Client: The target is a thiol peroxidase from Carnobacteriaceae.

Target sequence: MEVKMKGEPHQTSGNIPEKGHQAPDFEAITLNDRVVHIEDYEGEVVLISVFPDIGTSTCSRQTEEFNNWASKLDDVRILSISTNTKDEQQQWCVGKEIKMDMLRDANRSFGKAYGVFIEDMDKLARSVFVVDRKGQIVYREIVEEMSGEPNYENAVAAARQALANI

Starting minibinder: GGGGEGETPEERREVKEFEEAIDRAIEKVKSPNADKEEIRKALKELFKRKAELNEKYPKQYPRLFKIFKRLALAAYEKFGMYSYDDN

Modelled complex:
């Protein structure tokens, strides 16, 4: 899929999961250096916030928006994922109360499985996914111009609907 | 051509001003009367500024990362703010 960074084209690799299908597995690493997979969130509604680089303004804002929603949305697990290093994530975290899981796509497993890895940048395309309690994709948004923000209201609405569909 | 590909005077000034702001914030953190909430707000504002400079001057990203790291470490040592924890 083609995405753009400030109008410059880049290509994602792989296939983006379809709504109604099972969320692909991935391997990612927490700030506590634990390895996690999608199955570790089984039975939970999961919102996955994906971005290229937490050290830039739009990515930092997206992460702050979802951290704020994490404190307001009981029973929704919010994941933040990028190819950033642990040190880069920690710089964003300083002075904040972190209410989401901060994940590193260290081996690019998530990016490849979700069709959002941009090989020539070694980064993830800006996107949001919502996974229901049964592990099915119920929302997906790929932000084609990556300098733009995702639709926070639509993503949160999808997560709330997934909570209601016990 | 040569002279036009390097840092502009504006780039040098903005990076220098950021580093000076970081140094002033570090001094505030180390003060006996440091206010945790004031430092938290400064960290947010300075990270926001770093992110703007990273976008404006991509080649400065590694340098700006190291500059901010000094403040992050000071805040961790003084207040236990989680910015550099190896567990």
């Amino acid at each position: 899929m083609e995405v753009k960074m400030k109008g410059e084209p880049h290509q994602t690799s792989g296939n983006i999961p379809e709504k109604g299908h099972q969320a692909p597995d991935f391997e990612a690493i927490t700030l506590n250096d634990r390895v996690v997979h999608i199955e570790d969130y089984e039975g939970e509604v999961v919102l996955i916030s994906v971005f290229p680089d937490i050290g830039t303004s739009t990515c930092s804002r997206q992460t702050e928006e979802f951290n704020n929603w994490a404190s307001k949305l009981d029973d929704v697990r919010i994941l933040s994922i990028s190819t950033n290093t642990k040190d880069e994530q920690q710089q964003w975290c300083v002075g904040k109360e972190i209410k989401m899981d901060m994940l590193r796509d260290a081996n690019r497993s998530f990016g490849k499985a979700y069709g959002v890895f941009i090989e020539d940048m070694d980064k993830l395309a800006r996107s949001v996914f919502v996974v229901d309690r049964k592990g099915q994709i119920v929302y997906r948004e790929i932000v084609e111009e990556m300098s733009g923000e995702p639709n926070y209201e639509n993503a949160v609405a999808a997560a709330r609907q997934a909570l209601a569909n016990i | 051509g040569g002279g036009g590909e390097g840092e502009t005077p504006e780039e040098r000034r903005e990076v220098k001003e950021f580093e000076e702001a970081i140094d002033r914030a570090i001094e505030k953190v180390k003060s006996p009367n440091a206010d945790k909430e004031e430092i938290r707000k400064a960290l947010k504002e300075l990270f926001k500024r770093k992110a703007e400079l990273n976008e404006k001057y991509p080649k400065q990203y590694p340098r700006l990362f190291k500059i901010f790291k000094r403040l992050a470490l000071a805040a961790y040592e003084k207040f236990g703010m989680y910015s550099y924890d190896d567990n």

Consultant: All structures and binding effects discussed here are predicted by computation, not measured in a laboratory.

Client: What does Y82->L/D86->N do to the binder?

Consultant: Both sit in a loop, where Y82 grazes the target's Q90, C93 and V94, and D86 grazes its K86. Computed binding is essentially unchanged, so the start remains the baseline. L82 only brushes V94 and N86 makes no lasting contact, suggesting that the original contacts matter little here.

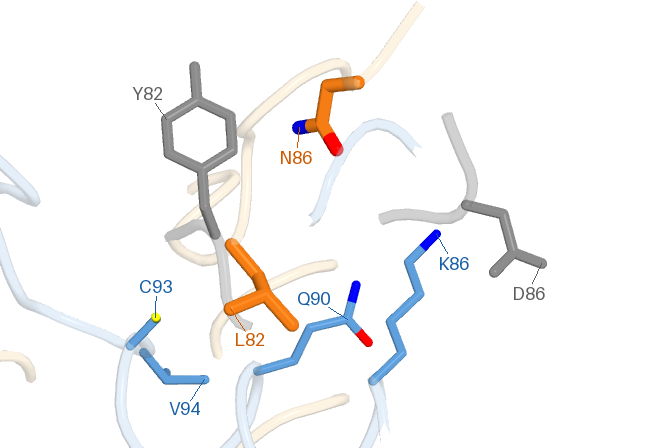
Y82->L/D86->N near target K86, Q90, C93 and V94, with old side chains gray, new ones orange and target residues blue. Throughout, dashed lines are the polar contacts of just the one model drawn; the text counts only contacts that most of the models share.

Client: What about R40->L/E52->D, in helix 2?

Consultant: R40 rests on target G95 and hydrogen-bonds to its backbone, while E52 skims target S57. The mutant ranks worse. D52 and the binder's A51 gain hydrogen bonds to S57, but leucine cannot keep arginine's bond to G95, which may be the cost.

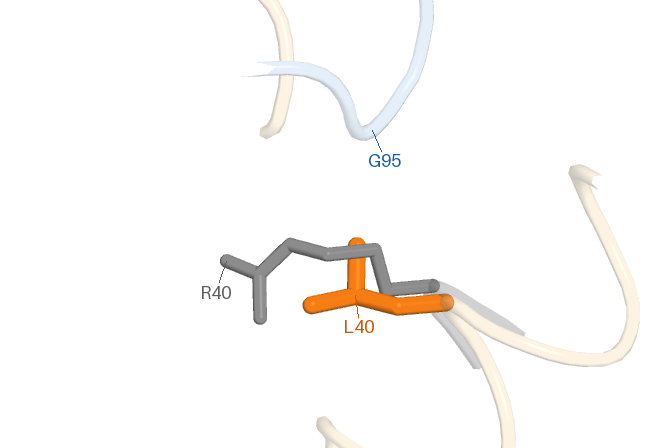
R40->L beside target G95.

Client: And A42->L/E52->D?

Consultant: A42, also in helix 2, has no stable target contact, and E52 again skims S57. Computed binding goes up, making this the baseline. The shorter D52 bonds to S57 through both side chain and backbone. Nearby, the binder's A51 bonds to S57 and its E55 to target K6, while its K44 trades a salt bridge with E64 for packing on K96. L42 makes no steady contact, so the S57 bonds are a plausible explanation, though neither change is isolated.

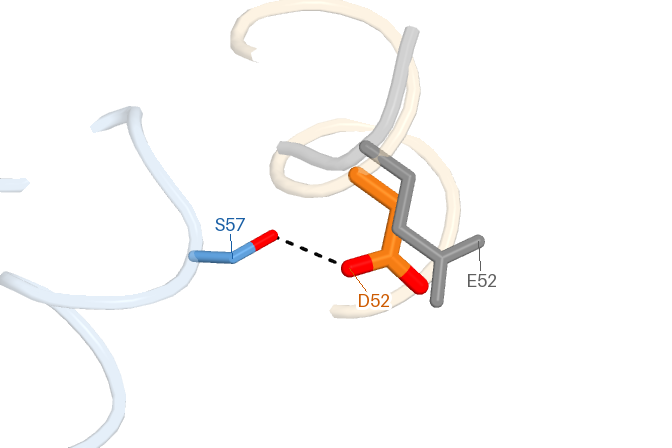
E52->D beside target S57.

Client: How does F65->Y/M81->Y fare?

Consultant: F65, in helix 3, packs against target D87, E88 and Q91, and its backbone bonds to Q91. Loop residue M81 brushes target V94 and G95. The pair is predicted to destabilize the complex greatly. Y65 bonds to D87 and Y81 packs on Q90 and V94, but the binder shifts, losing the bond to K6 and its Y82 contact with Q90. The added bulk may not fit the original arrangement.

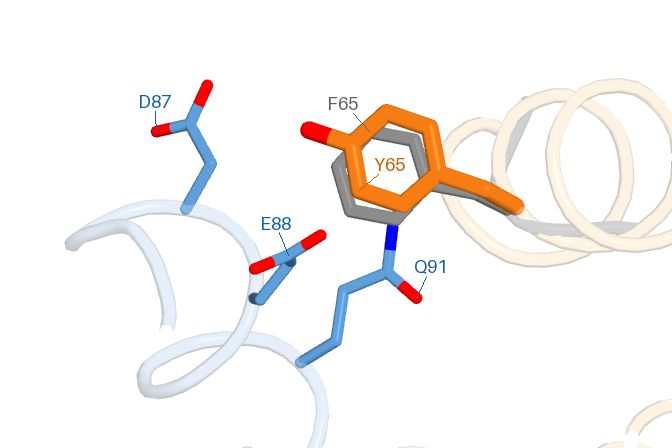
F65->Y with target D87, E88 and Q91.

Client: What happens with K50->M/F65->L?

Consultant: K50, in helix 2, hydrogen-bonds to target Q91, which F65 also contacts. This mutant is predicted to bind much worse. M50 loses touch with the target, and L65 keeps some packing but drops the backbone bond. Losing both bonds to Q91 may be the problem, although bonds to S57 and K6 disappear too.

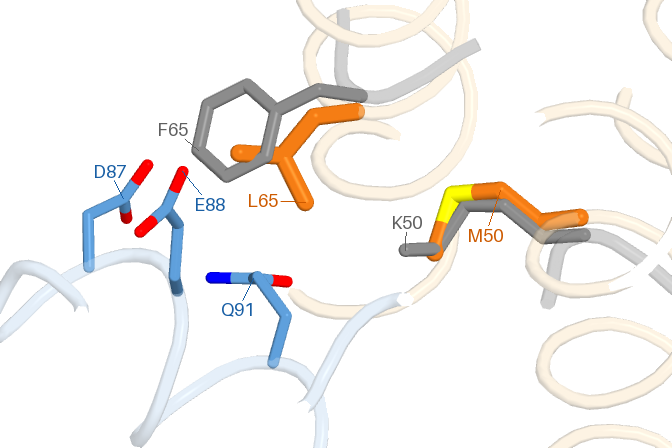
K50->M/F65->L with target D87, E88 and Q91.

Client: What of M81->S/Y84->S, in the loop?

Consultant: M81 brushes V94 and G95, and Y84 lies against target L31 and N32. Computed binding goes down. S81 makes no lasting contact and S84 only grazes target I98, so the serines probably leave too little surface for packing.

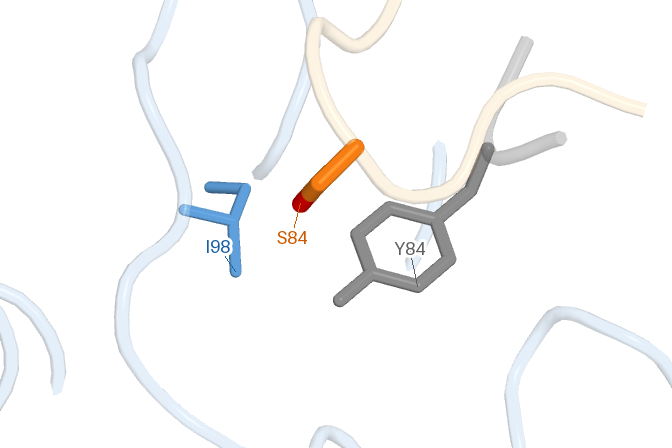
Y84->S near target I98, with the old binder overlaid on the new pose.

Client: And E55->N/M81->L?

Consultant: E55, in helix 2, bonds to the backbones of target S57 and T58, and through its own backbone to K6. M81 has its light contacts with V94 and G95. The result ranks worse. L81 gains packing and a backbone bond with G95, but of the bonds at 55, only the one to S57 survives. A neutral amide may suit this site less than a carboxylate, which accepts bonds well from backbone NH groups.

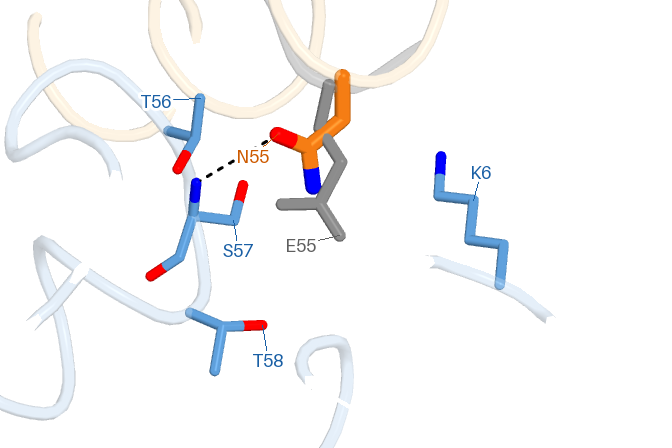
E55->N with target K6, T56, S57 and T58.

Client: Where does F47->W/E55->R land?

Consultant: F47, in helix 2, packs on target Q91 and W92, and E55 bonds to K6, S57 and T58. Computed binding falls sharply. No reliable pose emerges, so the new contacts are unknown. A larger ring and a reversed charge could each disturb the fit.

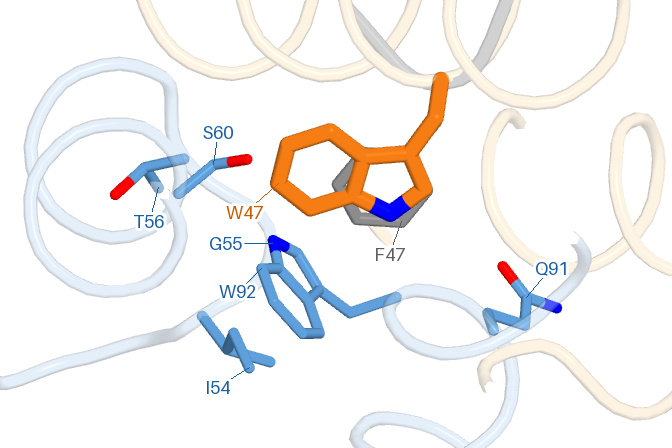
F47->W overlaid on the baseline pose, with target I54, G55, T56, S60, Q91 and W92.

Client: How about F47->G/Y61->W?

Consultant: F47 lies on Q91 and W92, while Y61, in helix 3, packs on target D53 and G55 and bonds to D53. The mutant ranks far worse, and its placement is uncertain. Glycine removes a ring and tends to weaken helices, and tryptophan lacks tyrosine's hydroxyl, so either could be responsible.

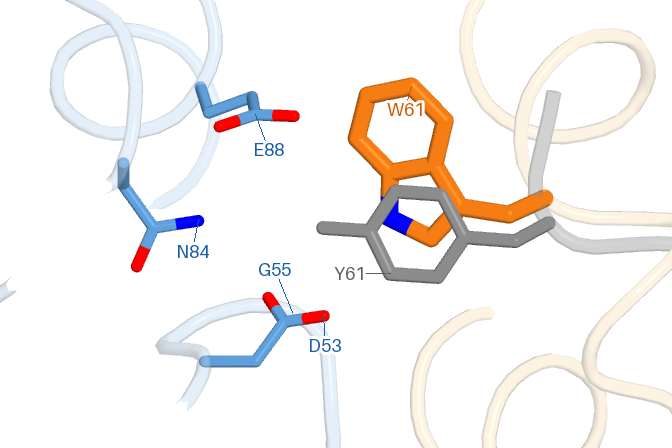
Y61->W with target D53, G55, N84 and E88.

Client: What follows from K44->I/K50->M?

Consultant: These helix 2 lysines meet target K96 and Q91, K44 by packing and K50 by a hydrogen bond. Replacing them is predicted to destabilize the complex. I44 still packs on K96, but M50 again loses contact, and the binder's A51 and E55 lose their backbone bonds to S57 and K6. Both mutants with M50 suffer, hinting that a polar group helps there.

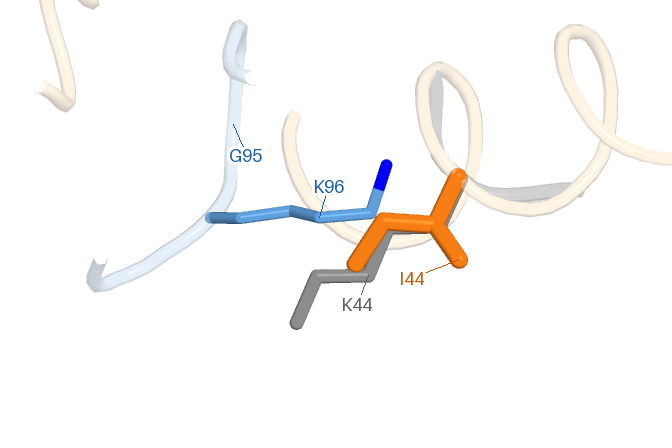
K44->I with target G95 and K96.

Client: And F68->M/Y84->F?

Consultant: F68, in helix 3, packs on target Q91, and Y84 on L31 and N32. The pair is predicted to bind far worse. The model cannot place the binder with confidence, so contacts do not reveal whether the missing ring or the missing hydroxyl matters more.

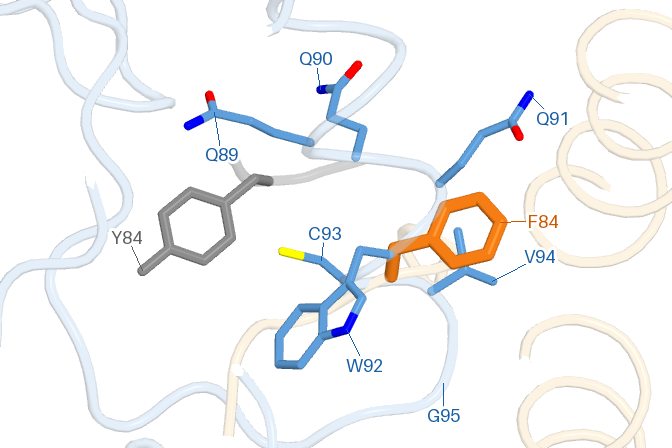
Y84->F overlaid on the baseline pose, with target Q89 through G95.

Client: What does F65->L/F68->Y give?

Consultant: Both rings lie against target Q91, and F65 also meets D87 and E88. Computed binding drops steeply, with no dependable pose. Both mutants with L65 fare badly, as do both that replace F68, so the cause stays unresolved.

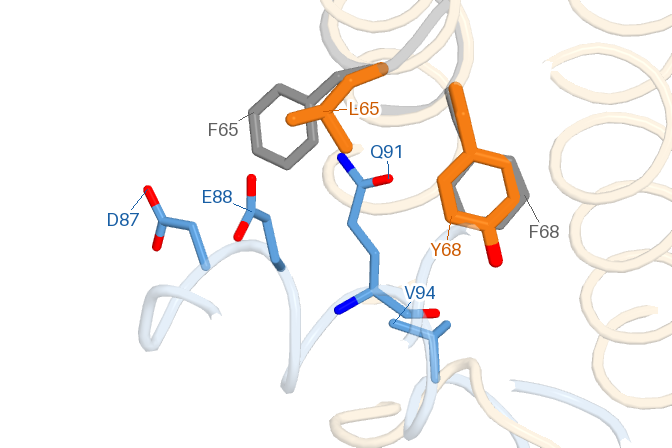
F65->L/F68->Y overlaid on the baseline pose, with target D87, E88, Q91 and V94.

Client: What about E55->D/F65->S?

Consultant: E55 bonds to K6, S57 and T58, while F65 packs on D87, E88 and Q91 and bonds to Q91. This mutant is predicted to bind better and becomes the baseline. D55 bonds to both the backbone and side chain of S57, while the binder's A51 and D52 give up their bonds there. S65 keeps the backbone bond to Q91, and the binder's F68 and M81 now pack on V94 and G95. A shorter acid and less bulk at 65 may let the helices settle closer, but the credit cannot be divided.

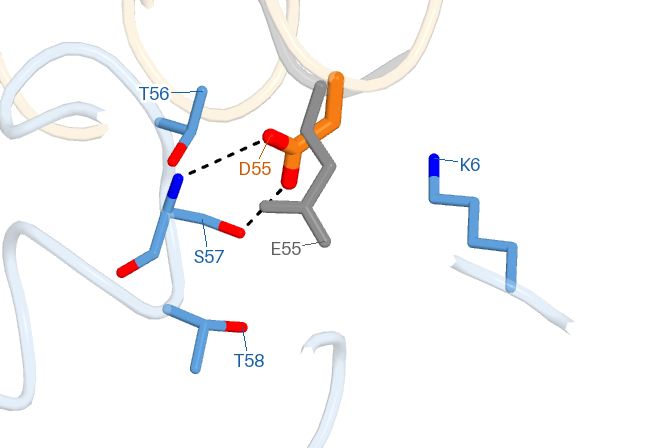
E55->D with target K6, T56, S57 and T58.

Client: How does F47->Y/K69->M compare?

Consultant: F47 packs on Q91 and W92, and K69, in helix 3, forms a salt bridge with target D87. The mutant ranks worse. Y47 keeps its packing and adds a bond to the backbone of target I54, while M69 packs on Q91 instead of D87. The lost charge pair may outweigh the new bond, or the hydroxyl may fit poorly.

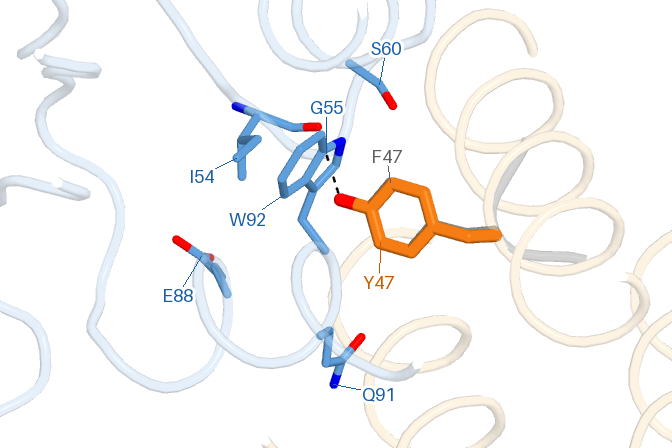
F47->Y with target I54, G55, S60, E88, Q91 and W92.

Client: And F47->W/D86->N?

Consultant: F47 sits against Q91 and W92, and D86 now grazes target N32. The changes are predicted to destabilize the complex severely. W47 adds contact with target G55 and a bond to S60, but the binder's F68 comes off V94. N86 still only grazes N32 and was tolerated earlier, so an oversized ring at 47 is the likelier cause.

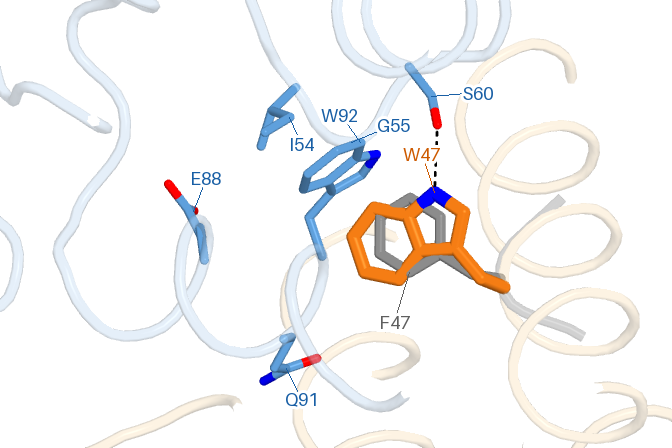
F47->W with target I54, G55, S60, E88, Q91 and W92.

Client: Which design is best overall?

Consultant: The one carrying A42->L/E52->D/E55->D/F65->S. It ranks far better than the start, with a confidently predicted interface.

Final sequence: GGGGEGETPEERREVKEFEEAIDRAIEKVKSPNADKEEIRKLLKELFKRKADLNDKYPKQYPRLSKIFKRLALAAYEKFGMYSYDDN

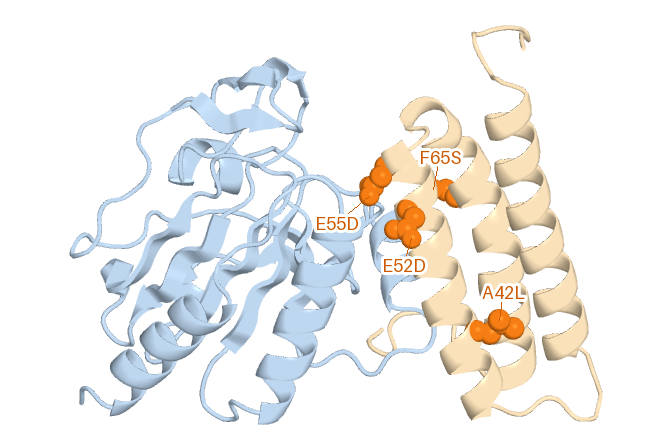
The final complex, with the target pale blue, the binder pale orange and side chains that differ from the start as orange spheres.

Client: What does this target want from a binder?

Consultant: The predictions favor polar contacts along the target's D53 to S57 stretch: binder Y61 bonding to D53, N54 to the G55 backbone, and a short acid at 55 to S57, with little A51 packed alongside.

Around target Q91, W92 and V94, they favor phenylalanines at binder positions 47 and 68, supported by L43 and A72. Small S65 suffices for the backbone bond to Q91, and positive K69 complements target D87. The binder's R40, M81, Y82 and Y84 add packing at the edges.

They disfavor tryptophan, tyrosine or glycine at 47, asparagine or arginine at 55, leucine or tyrosine at 65, methionine at 50 and serines at 81 and 84. Every change came in a pair, so these individual preferences remain inferences.